Mutations in a minibinder designed against a 2Fe-2S ferredoxin

The target is a 2Fe-2S ferredoxin, a small electron carrier, from Alphaproteobacteria.

Target sequence: MPSVIFVKRDGSEVTIEADAGLSVMEIGRDNGIGLEGTCGGSLSCATCHVVVDEAWVEKTGAPSADEEDMLDLAFGLEDTSRLGCQIKMTDDLDGLKLRLPDDD

Its site centres on a helix bearing Asp66, Asp69, Met70, Asp72 and Leu73, and the following loop from Ala74 to Leu77. Ser44 and the terminal Asp104 flank it. The binder has 83 residues and meets this surface with its first and third helices.

Starting sequence: HRFERRRRRRRLERDARRMLRKLEKLREKVRDEEMAREARELRRRLRRAMRNPGGAEEYRERLKRLQRQLIRIYAIYLARRRQ

Here is the predicted structure of the unmutated complex.
């Protein structure tokens, strides 16, 4: 079972084991790390905004044009920002590390 | 923590400018009259907020409310484009 590492805003890390096929948004939302997903992954919100660790950017791939459009509306956008609902866990992403964006 | 508040304000201003640019592009693409009216009203509110931001926390809350409205309009636009 692959795992995801979430870095909270205080710098602490939470490792969550989750079935392949679940999105990062579903994993984070369902395990209480402070990640939302109010639209359920339909690209009609930006509440699942995560920042992908640079070591993982290539494996998570590039966002689609629709994801980029919605992501541009997120606060605290960073170079490796993604919407967590658009990243689905695979065995190749075991150990995927991301953090929550700065919440001014 | 004065430096953190100043950095927060600059970040909010950057986010607001990005929202305005996206809203301007949306207005160029929208053909539905009701959606166009909503986009125009949202633009007026956003520009007003940017001209008179007030305190950083209040500005953040106002921008968050405007952001949610812009996201709603944009999501409807995207959904209609897929049809």
């Amino acid at each position: 079972m692959p795992s995801v590492i979430f870095v909270k805003r205080d710098g602490s890390e939470v490792t969550i084991e989750a079935d392949a096929g679940l999105s990062v948004m579903e994993i984070g939302r369902d395990n209480g790390i402070g990640l939302e997903g109010t639209c359920g992954g339909s690209l009609s919100c930006a509440t699942c905004h995560v920042v992908v660790d640079e070591a993982w950017v290539e494996k998570t791939g590039a966002p689609s044009a629709d994801e980029e459009d919605m992501l541009d509306l997120a606060f605290g956008l960073e170079d490796t920002s993604r919407l967590g609902c658009q990243i689905k866990m695979t065995d190749d992403l075991d150990g995927l590390k991301l953090r929550l964006p700065d919440d001014d | 923590h004065r430096f953190e508040r100043r950095r927060r304000r600059r970040r909010l201003e950057r986010d607001a400018r990005r929202m305005l640019r996206k809203l301007e592009k949306l207005r160029e693409k929208v053909r539905d009259e009701e959606m166009a009216r909503e986009a125009r009203e949202l633009r007026r509110r956003l520009r007003r907020a940017m001209r008179n931001p007030g305190g950083a926390e209040e500005y953040r809350e106002r921008l968050k409310r405007l952001q949610r409205q812009l996201i709603r309009i944009y999501a409807i636009y995207l959904a209609r484009r897929r049809q």

All structures, and all gains, losses and ties in binding, are computed rather than measured. Mutations are always in the binder, and each design is built on the current lead, initially the starting sequence.

It seems that Arg8 to His with Gln67 to Tyr is highly unfavorable to predicted binding. In the current lead, Arg8 touches target Asp104, while Gln67, in the third helix, hydrogen bonds to the backbone of target Leu73 and lies against Phe75. The mutant cannot be placed reliably on the target, so its contacts are unknown.

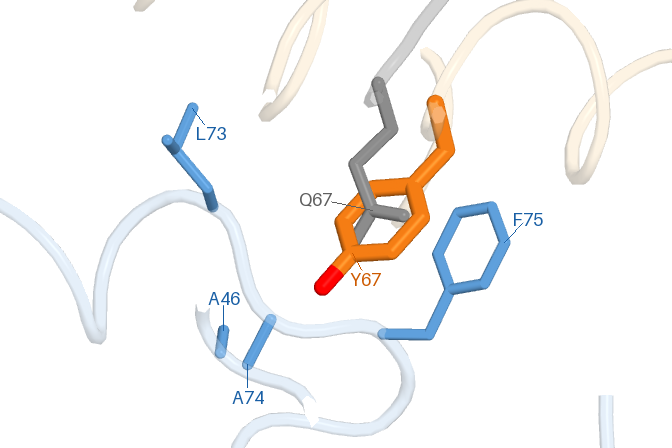
Gln67 to Tyr near target Ala46, Leu73, Ala74 and Phe75, with the old side chain gray, the new one orange and the target blue. Only one of the repeated predictions is pictured each time, with dashes for its possible hydrogen bonds; the text goes by what most predictions agree on, which may be fewer bonds.

Against the current lead, Asp15 to Asn with Arg82 to Glu likely ties on binding. Residue 15, in the first helix, stays beside target Phe75 and moves its backbone hydrogen bond from Gly76 to Asp104. Glu82 replaces a salt bridge to target Asp66 with a close approach of like charges. Either both changes matter little or they offset each other. Neither is kept.

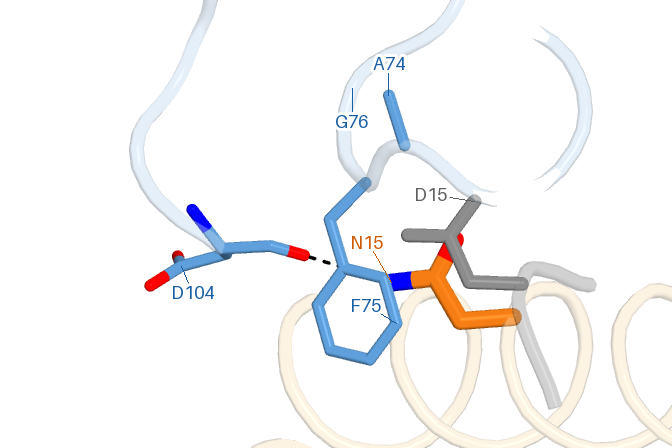
Asp15 to Asn with target Ala74, Phe75, Gly76 and Asp104.

Introducing Glu57 to Asp and Gln67 to Arg gives a predicted decline in binding. Residue 57 has no stable target contact in either form. Arg67 still meets target Phe75 but loses the hydrogen bond to Leu73, making it the likelier cause. Elsewhere, binder Lys22 gains a hydrogen bond to the Asp69 backbone, and Arg8 leaves Asp104.

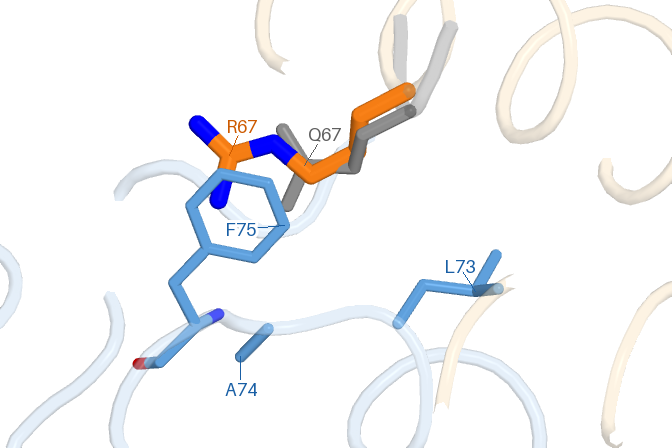
Gln67 to Arg with target Leu73, Ala74 and Phe75.

Binding is next evaluated for Arg60 to Tyr with Tyr74 to Thr, which the model finds to help greatly. Both lie in the third helix. Arg60 reached only target Asp104, whereas Tyr60 also contacts Phe75. Thr74 keeps contact with target Leu73 and trades Asp69 for Met70. An aromatic partner for Phe75 and a compact side chain near Met70 plausibly improve nonpolar packing, though their contributions cannot be separated. This design becomes the current lead.

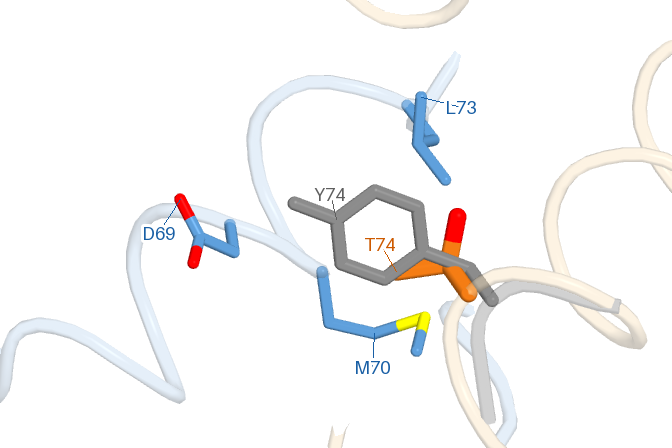
Tyr74 to Thr with target Asp69, Met70 and Leu73.

Under Asp15 to Pro and Arg18 to Glu, predicted affinity goes down sharply. No dependable complex emerges. In the current lead, Asp15 contacts target Phe75 and the Gly76 backbone, and Arg18 lies against Asp72 and Leu77. Proline may distort the first helix, and glutamate may be repelled by Asp72.

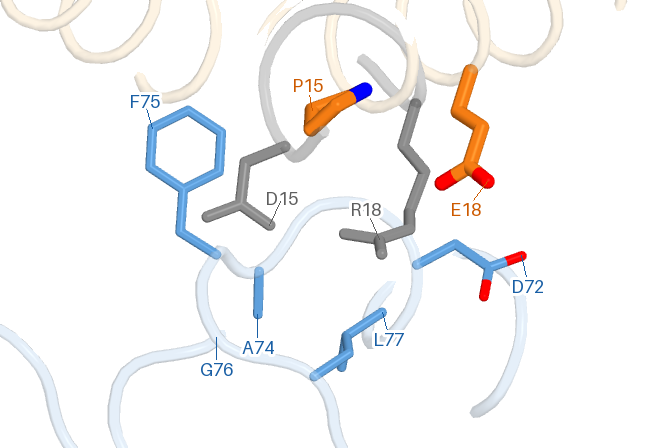
Asp15 to Pro and Arg18 to Glu with target Asp72, Ala74, Phe75, Gly76 and Leu77.

Relative to the current lead, Leu12 to Ser with Gln67 to Arg greatly weakens the modelled association. Neither Leu12 in this lead nor Ser12 holds a steady target contact. Arg67 retains both the Leu73 hydrogen bond and the Phe75 contact, but binder Tyr60 slips off Phe75. The mutated residues' own contacts do not explain the drop.

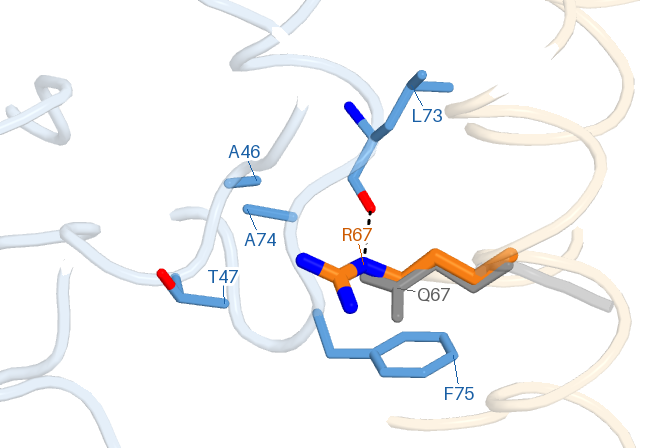
Gln67 to Arg with target Ala46, Thr47, Leu73, Ala74 and Phe75.

Placed in the current lead, Arg8 to Glu with Ile71 to Val seems inconsequential for predicted binding. Glu8 gives up the salt bridge that Arg8 forms with target Asp104 in this lead, suggesting that this peripheral pairing is dispensable. Val71, one carbon smaller than isoleucine, still reaches target Met70 and Leu73. The current lead is unchanged.

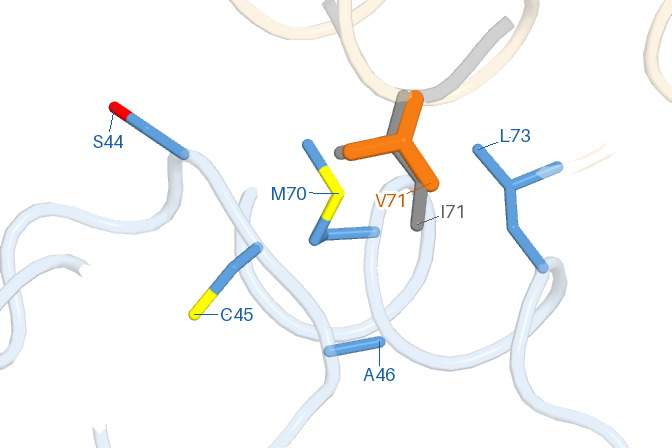
Ile71 to Val with target Ser44, Cys45, Ala46, Met70 and Leu73.

Leu63 to Met with Lys64 to Met likely loses to the current lead on binding. Both original side chains line target Phe75 from the third helix. Met64 maintains that contact, but Met63 only grazes the ring. Branched leucine may fit there better than flexible methionine, although the loss of the lysine's charge could also matter.

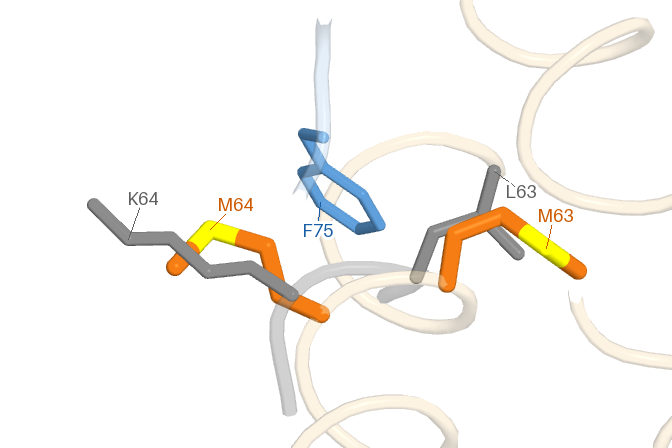
Leu63 to Met and Lys64 to Met with target Phe75.

Introducing Gln67 to Arg and Leu70 to Met brings a large predicted decline in binding. Met70 of the binder rests on target Leu73 as leucine did. Arg67 touches Leu73 and Phe75 without the backbone hydrogen bond. Binder Lys22 also loses its contact and salt bridge with Asp72 while gaining a hydrogen bond to the Asp69 backbone, so the disturbance appears to reach the first helix.

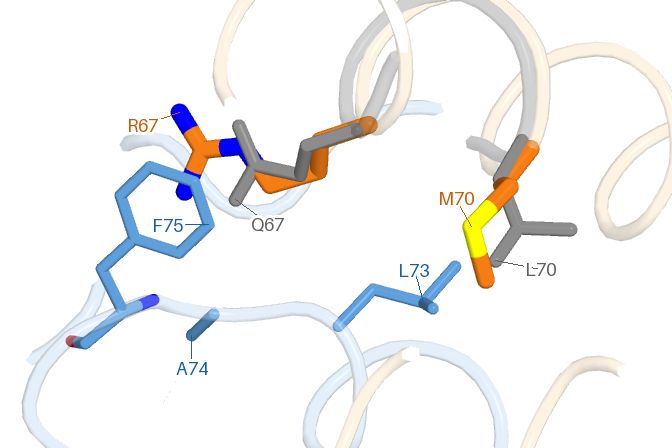
Gln67 to Arg and Leu70 to Met with target Leu73, Ala74 and Phe75.

When Asp15 to Ser and Leu63 to Ala are evaluated together, they hurt computed binding severely. Both smaller residues still touch target Phe75, but Ser15 makes no hydrogen bond to Gly76. Binder Tyr60 also parts from Phe75, and Arg18 from Asp72. Shortening side chains on both helices probably leaves the ring less well enclosed.

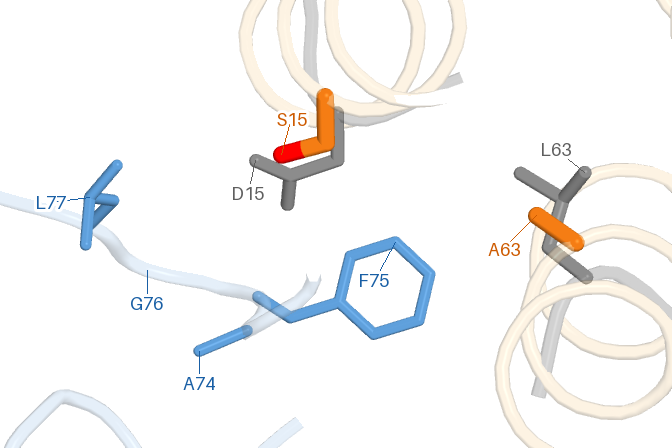
Asp15 to Ser and Leu63 to Ala with target Ala74, Phe75, Gly76 and Leu77.

With Glu34 to Arg and Gln67 to Arg, expected affinity falls steeply. Residue 34, in the second helix, has no steady contact before or after. Arg67 keeps target Phe75 but drops the Leu73 hydrogen bond. Binder Arg11 gains a hydrogen bond to the Asp104 backbone, while the Asp15 bond to Gly76, the Lys22 salt bridge to Asp72 and the Tyr60 contact with Asp104 disappear. Arginine at 67 accompanies losses with varied partner mutations, suggesting that it fits poorly.

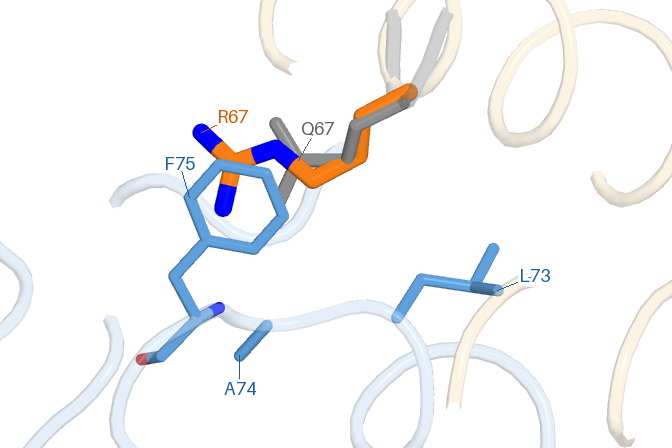
Gln67 to Arg with target Leu73, Ala74 and Phe75.

Compared with the current lead, Leu12 to Val with Arg18 to His is predicted to weaken the association greatly. Residue 12 remains without a stable contact. His18 hydrogen bonds to the backbone of target Asp72 but lacks arginine's packing against Asp72 and Leu77. Binder Lys22 loses its salt bridge to Asp69, and Thr74 leaves Met70. Histidine, shorter and mostly uncharged, may be a poor substitute on this acidic surface.

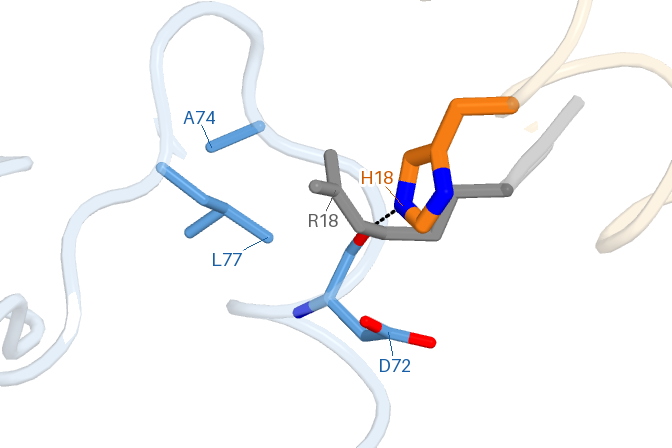
Arg18 to His with target Asp72, Ala74 and Leu77.

Asp15 to Glu with Arg18 to Gln appears unfavorable to predicted binding. Glu15 preserves the contacts with target Phe75 and Gly76, whereas Gln18 holds no steady contact. Binder Arg11 now touches Asp104, and Lys22 loses its salt bridge to Asp69. The result again suggests that position 18 benefits from arginine's reach and charge.

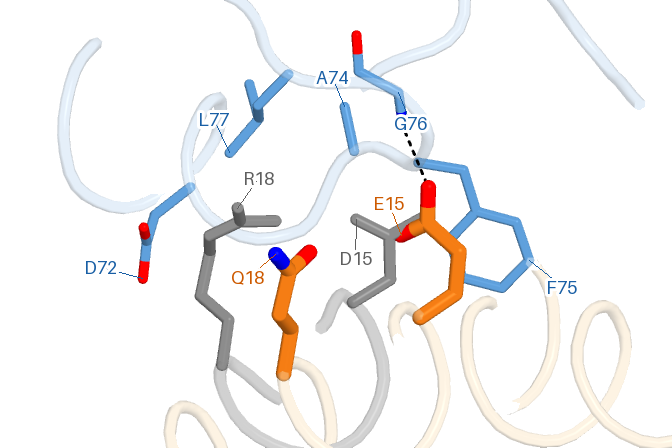
Asp15 to Glu and Arg18 to Gln with target Asp72, Ala74, Phe75, Gly76 and Leu77.

Against the current lead, Tyr60 to Ile with Leu78 to Tyr likely loses on binding by a wide margin. Ile60 no longer reaches target Phe75 and only brushes Asp104. Farther along the third helix, Leu78 touched target Asp66 and Asp69; Tyr78 keeps only Asp69, adding a hydrogen bond to it. The loss is consistent with a useful role for the ring at 60, but does not isolate it.

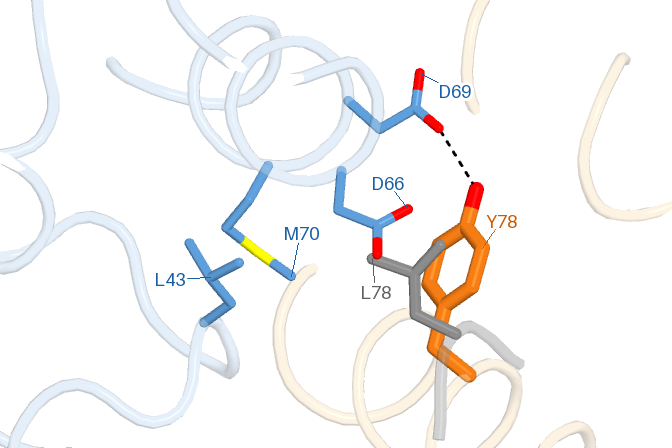
Leu78 to Tyr with target Leu43, Asp66, Asp69 and Met70.

Introducing Arg8 to Thr and Lys22 to Glu yields a decline in modelled binding. Thr8 loses target Asp104, as Glu8 did in a design that tied. Glu22 still touches target Asp72 and Leu73, but puts a negative charge beside Asp69 and Asp72, where lysine formed salt bridges. This charge reversal is the more probable cause.

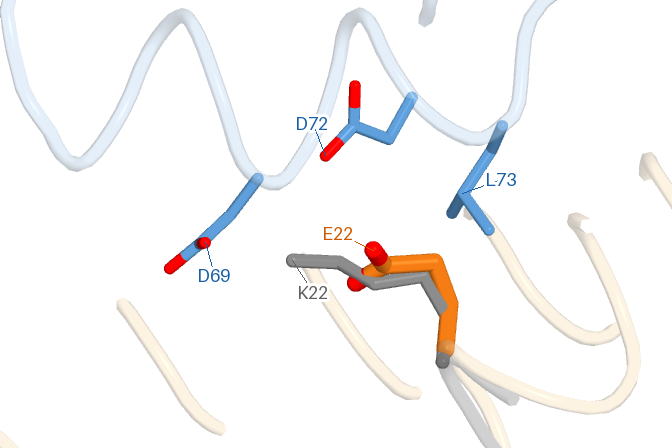
Lys22 to Glu with target Asp69, Asp72 and Leu73.

Evaluation of Leu12 to Ile with Gln67 to Asn predicts severe harm to binding. Ile12 has no steady contact, and Asn67 keeps the target Leu73 hydrogen bond and the Phe75 contact. Binder Asp15, however, loses its hydrogen bond to Gly76. The shorter amide may shift how the helices sit, but the contacts do not account well for so large an effect.

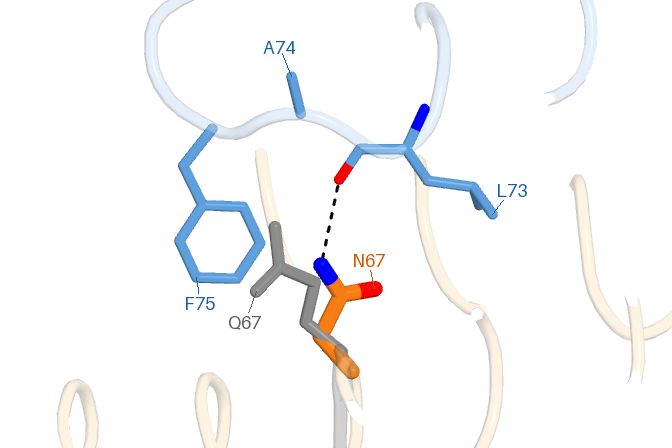
Gln67 to Asn with target Leu73, Ala74 and Phe75.

Under Met19 to Phe and Arg62 to Lys, predicted affinity goes up. Met19, in the first helix, touched only target Phe75, whereas Phe19 spans Leu73, Ala74 and Phe75. Residue 62 has no stable target contact in either form, so broader hydrophobic packing by the new ring is the likelier source of the gain. The gain comes despite binder Asp15 now lying near the like charge of Asp104. This design becomes the current lead.

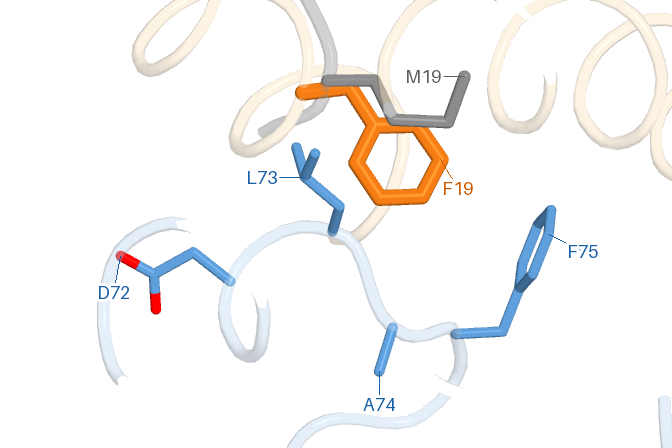
Met19 to Phe with target Asp72, Leu73, Ala74 and Phe75.

The best design overall carries Arg60 to Tyr, Tyr74 to Thr, Met19 to Phe and Arg62 to Lys. It is predicted to bind far better than the starting design, and its interface is modelled with confidence.

Final sequence: HRFERRRRRRRLERDARRFLRKLEKLREKVRDEEMAREARELRRRLRRAMRNPGGAEEYYEKLKRLQRQLIRITAIYLARRRQ

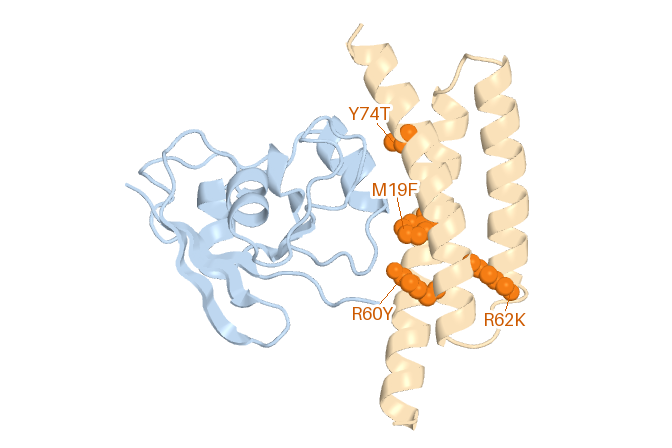
The final complex, with the target pale blue, the binder pale orange and side chains that differ from the start as orange spheres.

Because mutations came in pairs, preferences at single positions remain inferences. The predictions favor close coverage of the target's hydrophobic patch. Around Phe75, they favor aromatic binder residues at 19 and 60 and leucine at 63, with Leu12 and Lys64 also contacting the ring. Target Leu73 and Met70 are covered by binder Leu70, a branched isoleucine or valine at 71, and a compact threonine at 74.

For polar contacts, the predictions favor glutamine at 67, bonded to the target Leu73 backbone, and positive side chains facing the acidic helix: Arg18 by Asp72, and Lys22 bridging Asp69 and Asp72. Binder Asp15 bonds to the Gly76 backbone, though asparagine appears tolerable there. The outlying salt bridges from binder positions 8 and 82 seem less important. The changes to avoid, on these predictions, are replacing Gln67 or Arg18, placing acid at 22 or proline at 15, and shrinking the side chains around Phe75. Replacing Leu12 also warrants caution, since every design that does so is predicted to bind far worse.